The surface that this nanobody covers combines a helical face, rich in acidic and aromatic side chains, with the edge of a neighboring β-strand. It belongs to a CheY-like receiver protein from Sagittula, and the sequence may represent just one domain. All structures and outcomes here are computed predictions, with no affinity measurements behind them.

Target: MKRTPNVIVIEDNDDDYEALTFAFEQDGAAGLDIERCTTAQEAENSLVRLRNRTDIAREDRVLIILDLRLPGLSGFELLKTMRQDPHLRRIPVIVLSSSSNQSDVIESYVTGANAYIRKPRNFDGYLKMVASFRMFWTGCAELPVLG

Starting nanobody: DVQLVESGGGLVQAGGSLRLSCAASGFTISSYITYWGRQAPGKGREWVSGITGRTGNIAYASSVKGRFTISRDNAKNTLYLQMNNLKPEDTALYYCVKRLSDGSWISLGSDESYYWGQGTQVTVSS

Structure prediction before any mutation:
């Protein structure tokens, strides 16, 4: 039994994805499995897979790191879709966005985000963010199983 | 074909310095995250330092920070590790490592997510 969740990162920017995953490696997140979605279609495919529960793995705890800005579909619409689905609504969603706009923060929480994190401006910021993320989400938080 | 060829290892006194090189072929070093890793006898593999491909962000394991410097020469497609103030604890086989592209999945720290070179031996005598 593992406490380490599978993380789905919905992020179309290669540099941001690279910084995030490199920071996880530096933090020592051994055994962390990351799925990347770069488009609205890839994100939808992953949600369909999760909704249907066609994968009967021991790693059925999932966290989503969601960029609000995606080609083709807004992150708000993805979040809303998830929260309307009886099986997907339990999945924790952490918004990671470059926006400092308070209306985006408020809308994210109202729509059902579990956290809103502003993208760090530099790599040291990513290191600090990832350490905090690991300590809370993989160390303290109790995550629901999709089952 | 991806190849990573390390050189520059050897025997050095404690407090000494070595510079490791990794000649990369089969990919452009500025497009991928690359690393130096090491493995001491009887121990697991340990991450040492890495540099991101596109943005050049650099990180070090706490045990080497301030003593080791990673760099690269994109024109020569070569990764370097300058190791100063070497300690007996630094004795290990040092590997150049490339993160595999790019599928929709990565398992951090698993062998299947990385290409490893053959390694170059560093031995630090007391």

Residues are numbered sequentially along each chain, without an antibody numbering scheme. The nanobody's CDR1 and CDR2 loops meet the helical face, while CDR3 reaches from there along the strand. Each candidate is made from, and compared with, the best design so far, called the incumbent.

## Candidate 1

Combining Y35N in CDR1 with I51L and G53D in CDR2 is predicted to be very harmful. In the incumbent, Tyr35 rests against target Phe22 and hydrogen-bonds to Glu25, Ile51 grazes Phe22, and the Gly53 backbone bonds to Glu18. The candidate cannot be placed reliably. Losing the ring or bringing an aspartate near Glu18 could each be responsible.

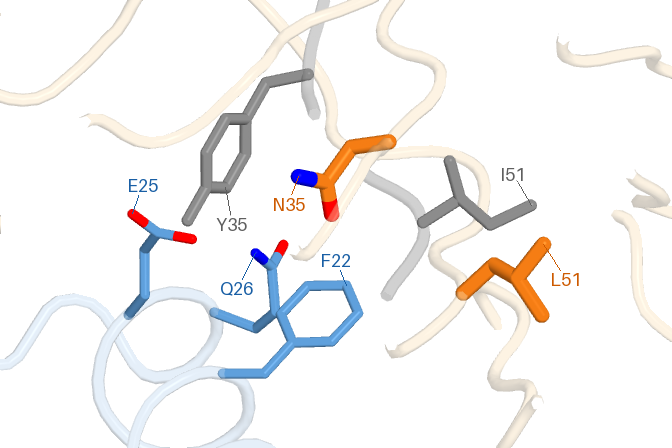
Y35N and I51L near target Phe22, Glu25 and Gln26, with old side chains gray, new ones orange and target residues blue. The close-ups each come from a single predicted structure, whose polar contacts are dashed; the discussion ignores those that don't recur across predictions.

## Candidate 2

R54P, in CDR2, comes out far behind in the prediction. Arg54 forms a salt bridge with target Asp15, and without it no dependable binding arrangement emerges. Proline both removes the charge and restricts the backbone, so either effect may matter.

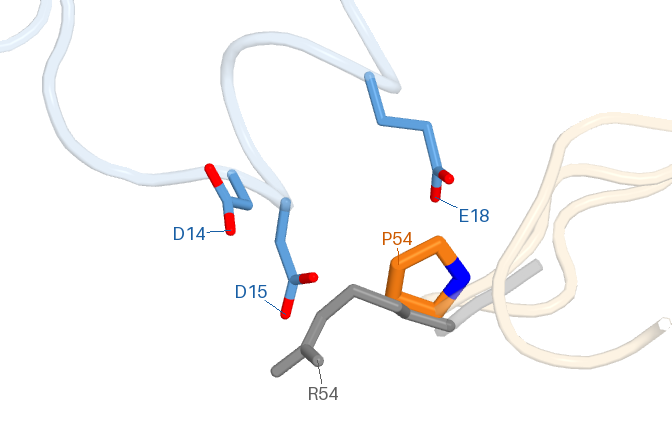
R54P, laid onto the incumbent's pose, near target Asp14, Asp15 and Glu18.

## Candidate 3

The CDR3 edit R99L is predicted to do great harm. Arg99 hydrogen-bonds to target Thr21 and forms a salt bridge with Glu25. Leucine can do neither, which probably explains why the modelled complex becomes uncertain.

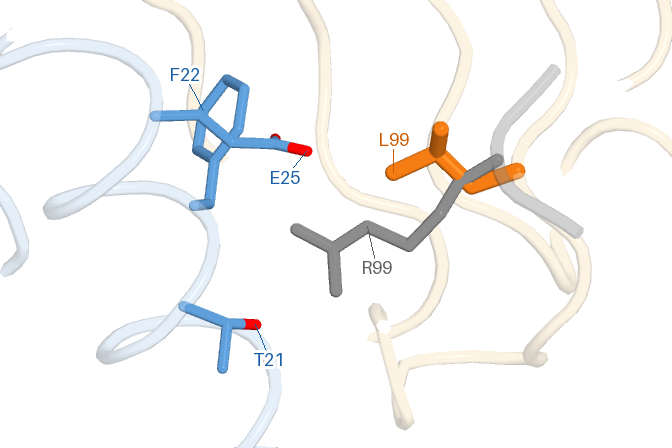
R99L, laid onto the incumbent's pose, near target Thr21, Phe22 and Glu25.

## Candidate 4

With I58R, R99Y and S104R, the candidate falls far behind in the prediction. Ile58 only brushes target Phe22 and Phe123, and Ser104 pairs with target Arg36 through its backbone. No trustworthy placement is found for the new residues. Tyrosine cannot replace the salt bridge of Arg99, making it a likely contributor, though the other edits may add to the loss.

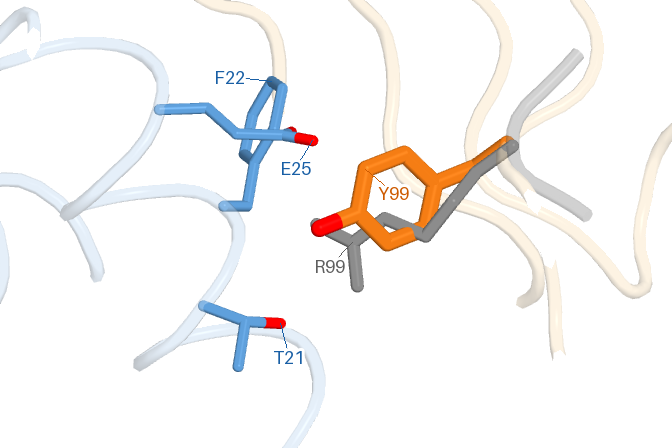
R99Y, laid onto the incumbent's pose, near target Thr21, Phe22 and Glu25.

## Candidate 5

L108K, in CDR3, is predicted to be severely harmful. Leu108 nestles among target Phe24, Glu25, Leu32 and Ile34, while its backbone bonds to Gly31 and Leu32. The lysine version has no convincing docked position, plausibly because burying a charge in this largely hydrophobic pocket is costly.

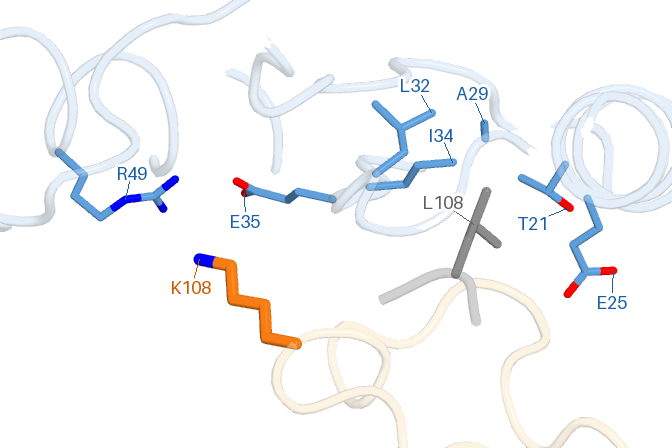
L108K, laid onto the incumbent's pose, near target Glu25, Leu32 and Ile34.

## Candidate 6

The prediction puts Y114M, late in CDR3, far behind. Tyr114 lies against target Glu25 and hydrogen-bonds to it. Methionine offers neither the hydroxyl nor the rigid ring, and losing them may be why the nanobody's position is left unresolved.

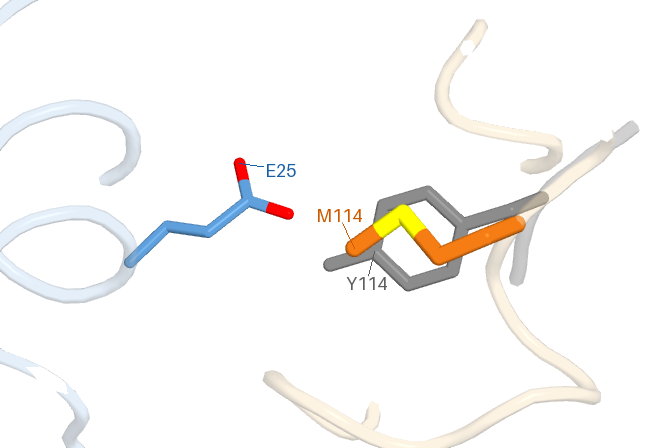
Y114M near target Glu25.

## Candidate 7

G109R, in CDR3, is predicted to be helpful. Gly109 has no lasting contact, whereas Arg109 forms a salt bridge with target Asp33 and hydrogen-bonds to Asn6 and the Gly31 backbone. Nearby, the nanobody's Trp105 gains contact with target Lys2 and Pro5, although Leu108 loses its links to Gly31 and Ile34. A long, positive side chain seems to suit this acidic strand edge. The candidate becomes the incumbent.

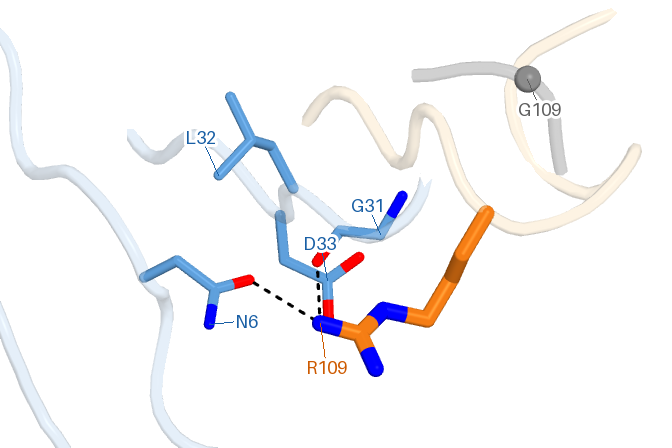
G109R near target Asn6, Gly31 and Asp33, with the old binder laid onto the new pose.

## Candidate 8

The CDR2 edit N57Y comes out ahead in the prediction. Asn57 reaches only target Phe123, but Tyr57 spreads across Ala19, Phe22 and Phe123. Covering this hydrophobic patch with a ring is the likely benefit. In CDR3, Leu108 recovers its lost contacts and Arg109 gains a bond to the target's Glu25 backbone, while Ile106 leaves Tyr17 and Thr21. The incumbent now carries G109R and N57Y.

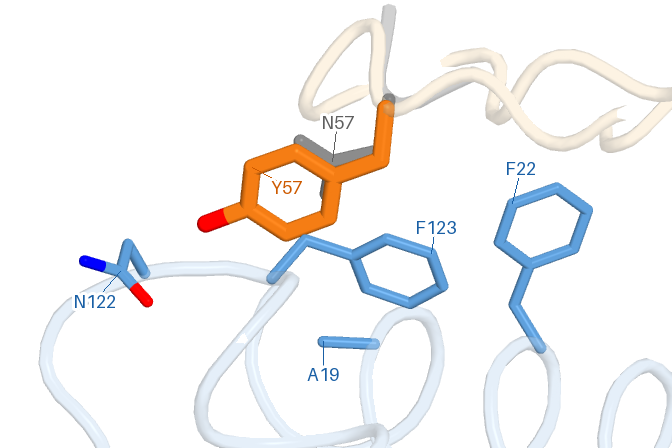
N57Y near target Ala19, Phe22 and Phe123.

## Candidate 9

R99N is predicted to be strongly harmful. Arg99 bonds to both the side chain and backbone of target Thr21 and pairs with Glu25, which Asn99 merely skims. New contacts from the nanobody's Trp47 and Ile106 do not compensate. Polarity alone appears insufficient here without reach and positive charge.

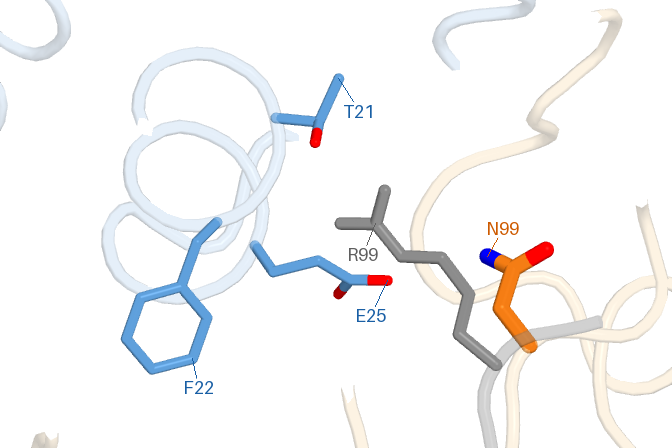
R99N near target Thr21, Phe22 and Glu25.

## Candidate 10

Together, R54P, T55M and R99K finish far behind in the prediction. Lys99 keeps the salt bridge to target Glu25 and a bond to Thr21, though not to its backbone. Pro54 gives up the salt bridge to Asp15, and both it and Met55 lose hydrogen bonds to Glu18. Since R54P already fares badly alone, this result cannot show whether lysine is acceptable at position 99.

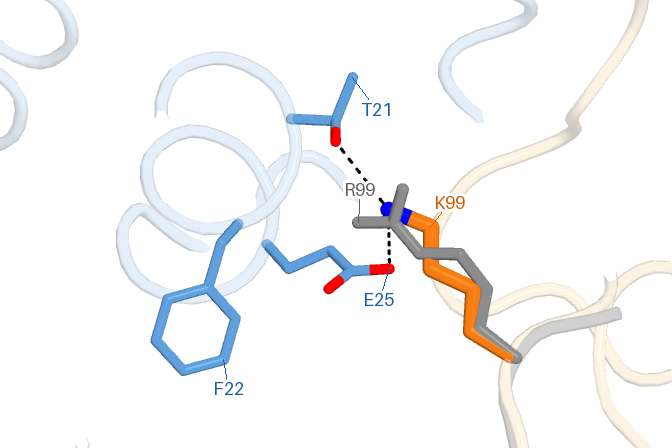
R99K near target Thr21, Phe22 and Glu25.

## Candidate 11

The set Y32N, Y57P and L108V is predicted to be highly harmful. Asn32 loses a marginal contact with target Glu18, and Pro57 abandons Ala19, Phe22 and Phe123. Val108 stays in the pocket with its backbone bonds intact, trading Ile34 for Ala29. The nanobody's Tyr35 also loses its hold on Glu25. Uncovering the aromatic patch is a plausible cause, but no edit is isolated.

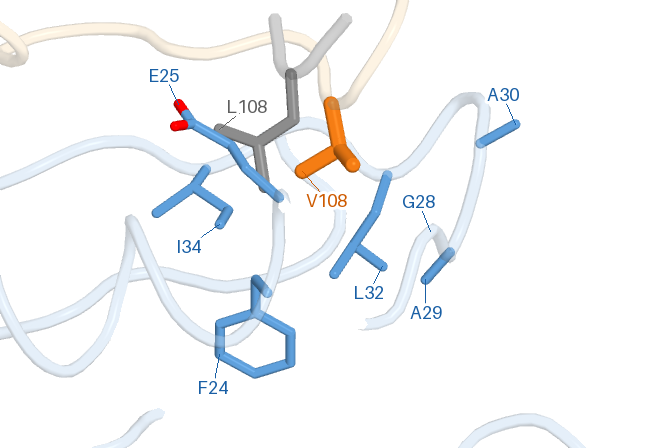
L108V near target Phe24, Glu25, Ala29, Leu32 and Ile34.

## Candidate 12

R54N, Y57M and Y114F leave the candidate far behind in the prediction. Asn54 lacks the salt bridge to target Asp15, Met57 keeps Ala19 and Phe123 but misses Phe22, and Phe114 touches Glu25 without a hydrogen bond. Each replacement drops a specific interaction, and the losses may add up.

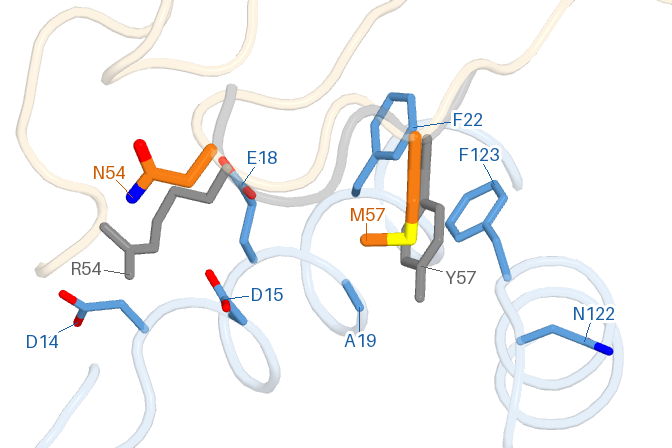
R54N and Y57M near target Asp15, Glu18, Ala19, Phe22 and Phe123.

## Candidate 13

Large harm is predicted for L108R, S110L and Y114G, all in CDR3. Arg108 loses leucine's backbone bonds and makes only glancing contact with target Leu32 and Ile34. Leu110 drops a faint contact with Gly31, Gly114 no longer reaches Glu25, and the nanobody shifts on the target. This fits a pocket that disfavors charge, although the loss of Tyr114 confounds the comparison.

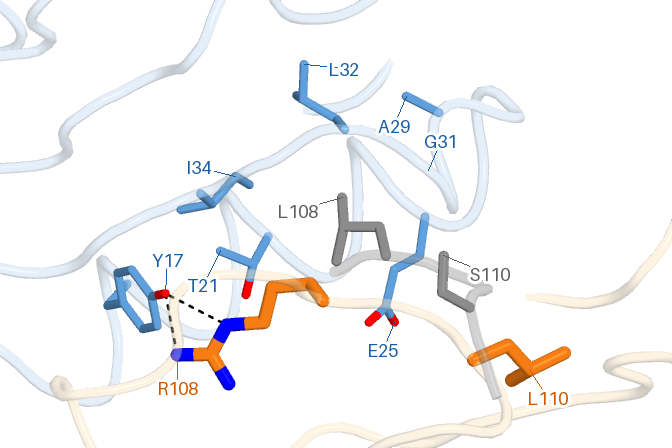
L108R and S110L near target Glu25, Gly31, Leu32 and Ile34.

## Candidate 14

W105R, in CDR3, is predicted to be harmless, with no real gain. Trp105 lies across target Arg3, Pro5, Asp33 and Glu35. Arg105 keeps contact with Pro5, bonds to the Arg3 backbone and forms salt bridges with Asp33 and Glu35, while the nanobody's Ser107 loses its bonds to Arg3 and Asp33. The gains and losses seem to cancel, and the incumbent keeps its tryptophan.

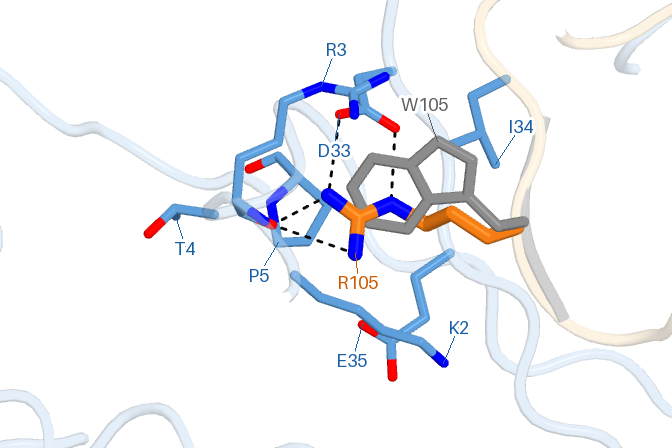
W105R near target Arg3, Pro5, Asp33 and Glu35.

## Candidate 15

A candidate with S31V, Y32A and Y57K comes out far behind in the prediction. The CDR1 edits remove only light contacts with target Glu18. Lys57 just grazes Phe22, leaving Ala19 and Phe123 without the tyrosine's cover. That is the more conspicuous loss, though the CDR1 edits could also disturb their loop.

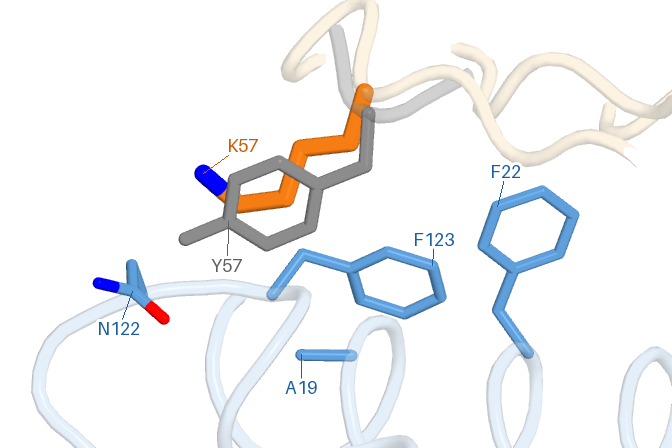
Y57K near target Ala19, Phe22 and Phe123.

## Candidate 16

S101D, S104G and S107T, all in CDR3, are together predicted to be helpful. Asp101 comes lightly against target Tyr17, where serine had no regular partner, and Gly104 preserves the backbone bond to Arg36. Thr107 keeps serine's bonds to Arg3 and Asp33 and adds contact with Gly31. Elsewhere, the nanobody's Leu108 reaches Ala29, and its Glu112 no longer sits near the like-charged Asp33. The loop may fit better overall, but no single edit can take the credit. All three pass into the incumbent.

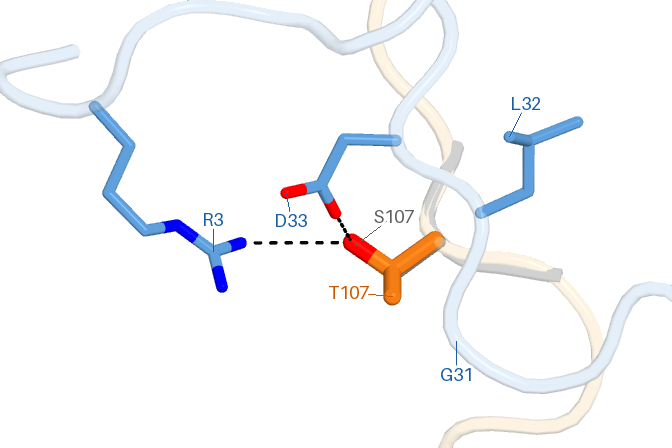
S107T near target Arg3, Gly31 and Asp33.

## Candidate 17

On its own, Y114G is predicted to be very harmful. The hydrogen bond from Tyr114 to target Glu25 disappears, and the nanobody's Tyr35 also loses its bond to Glu25 and its contact with Phe22. Tyr114 therefore seems to support its neighbor as well as engaging the target directly.

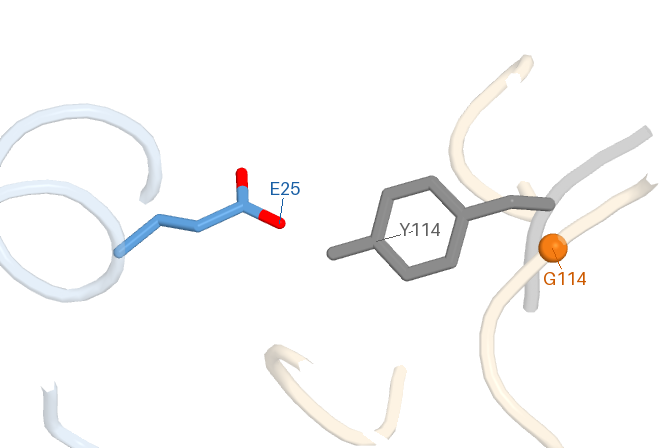
Y114G near target Glu25.

## The resulting design

The best design overall is candidate 16, carrying N57Y, S101D, S104G, S107T and G109R. It comes out far ahead of the start in the prediction, and its interface is modelled with confidence.

Final nanobody: DVQLVESGGGLVQAGGSLRLSCAASGFTISSYITYWGRQAPGKGREWVSGITGRTGYIAYASSVKGRFTISRDNAKNTLYLQMNNLKPEDTALYYCVKRLDDGGWITLRSDESYYWGQGTQVTVSS

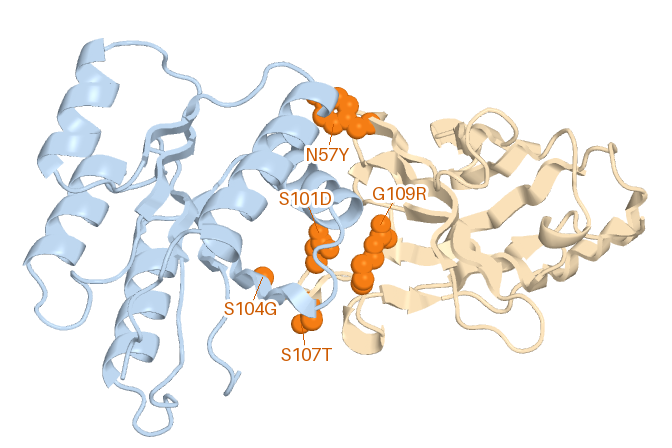
The whole final complex, with the target pale blue, the nanobody pale orange and side chains that differ from the start as orange spheres.

## What the target wants

On the helical face, the predictions favor surrounding target Glu25 with a salt bridge from Arg99 and hydrogen bonds from Tyr35 and Tyr114. They also favor Arg54 opposite target Asp15, and an aromatic ring at nanobody position 57 over target Ala19, Phe22 and Phe123.

Along the strand, they favor backbone pairing through nanobody positions 104, 106 and 108, with leucine at 108 filling the pocket formed by target Phe24, Leu32 and Ile34. Position 105 accepts tryptophan or arginine, and threonine at 107 keeps the bonds to target Arg3 and Asp33. Arginine is preferred to glycine at 109, although its partners vary: in the final model it meets target Glu25 and Ala30 rather than Asp33.

The changes to avoid, according to these predictions, are a charge at position 108, proline at 54, a neutral residue at 99, and loss of the tyrosine at 57 or 114. Positive charge appears useful where it can reach the target's acidic side chains, while the hydrophobic patches call for nonpolar cover.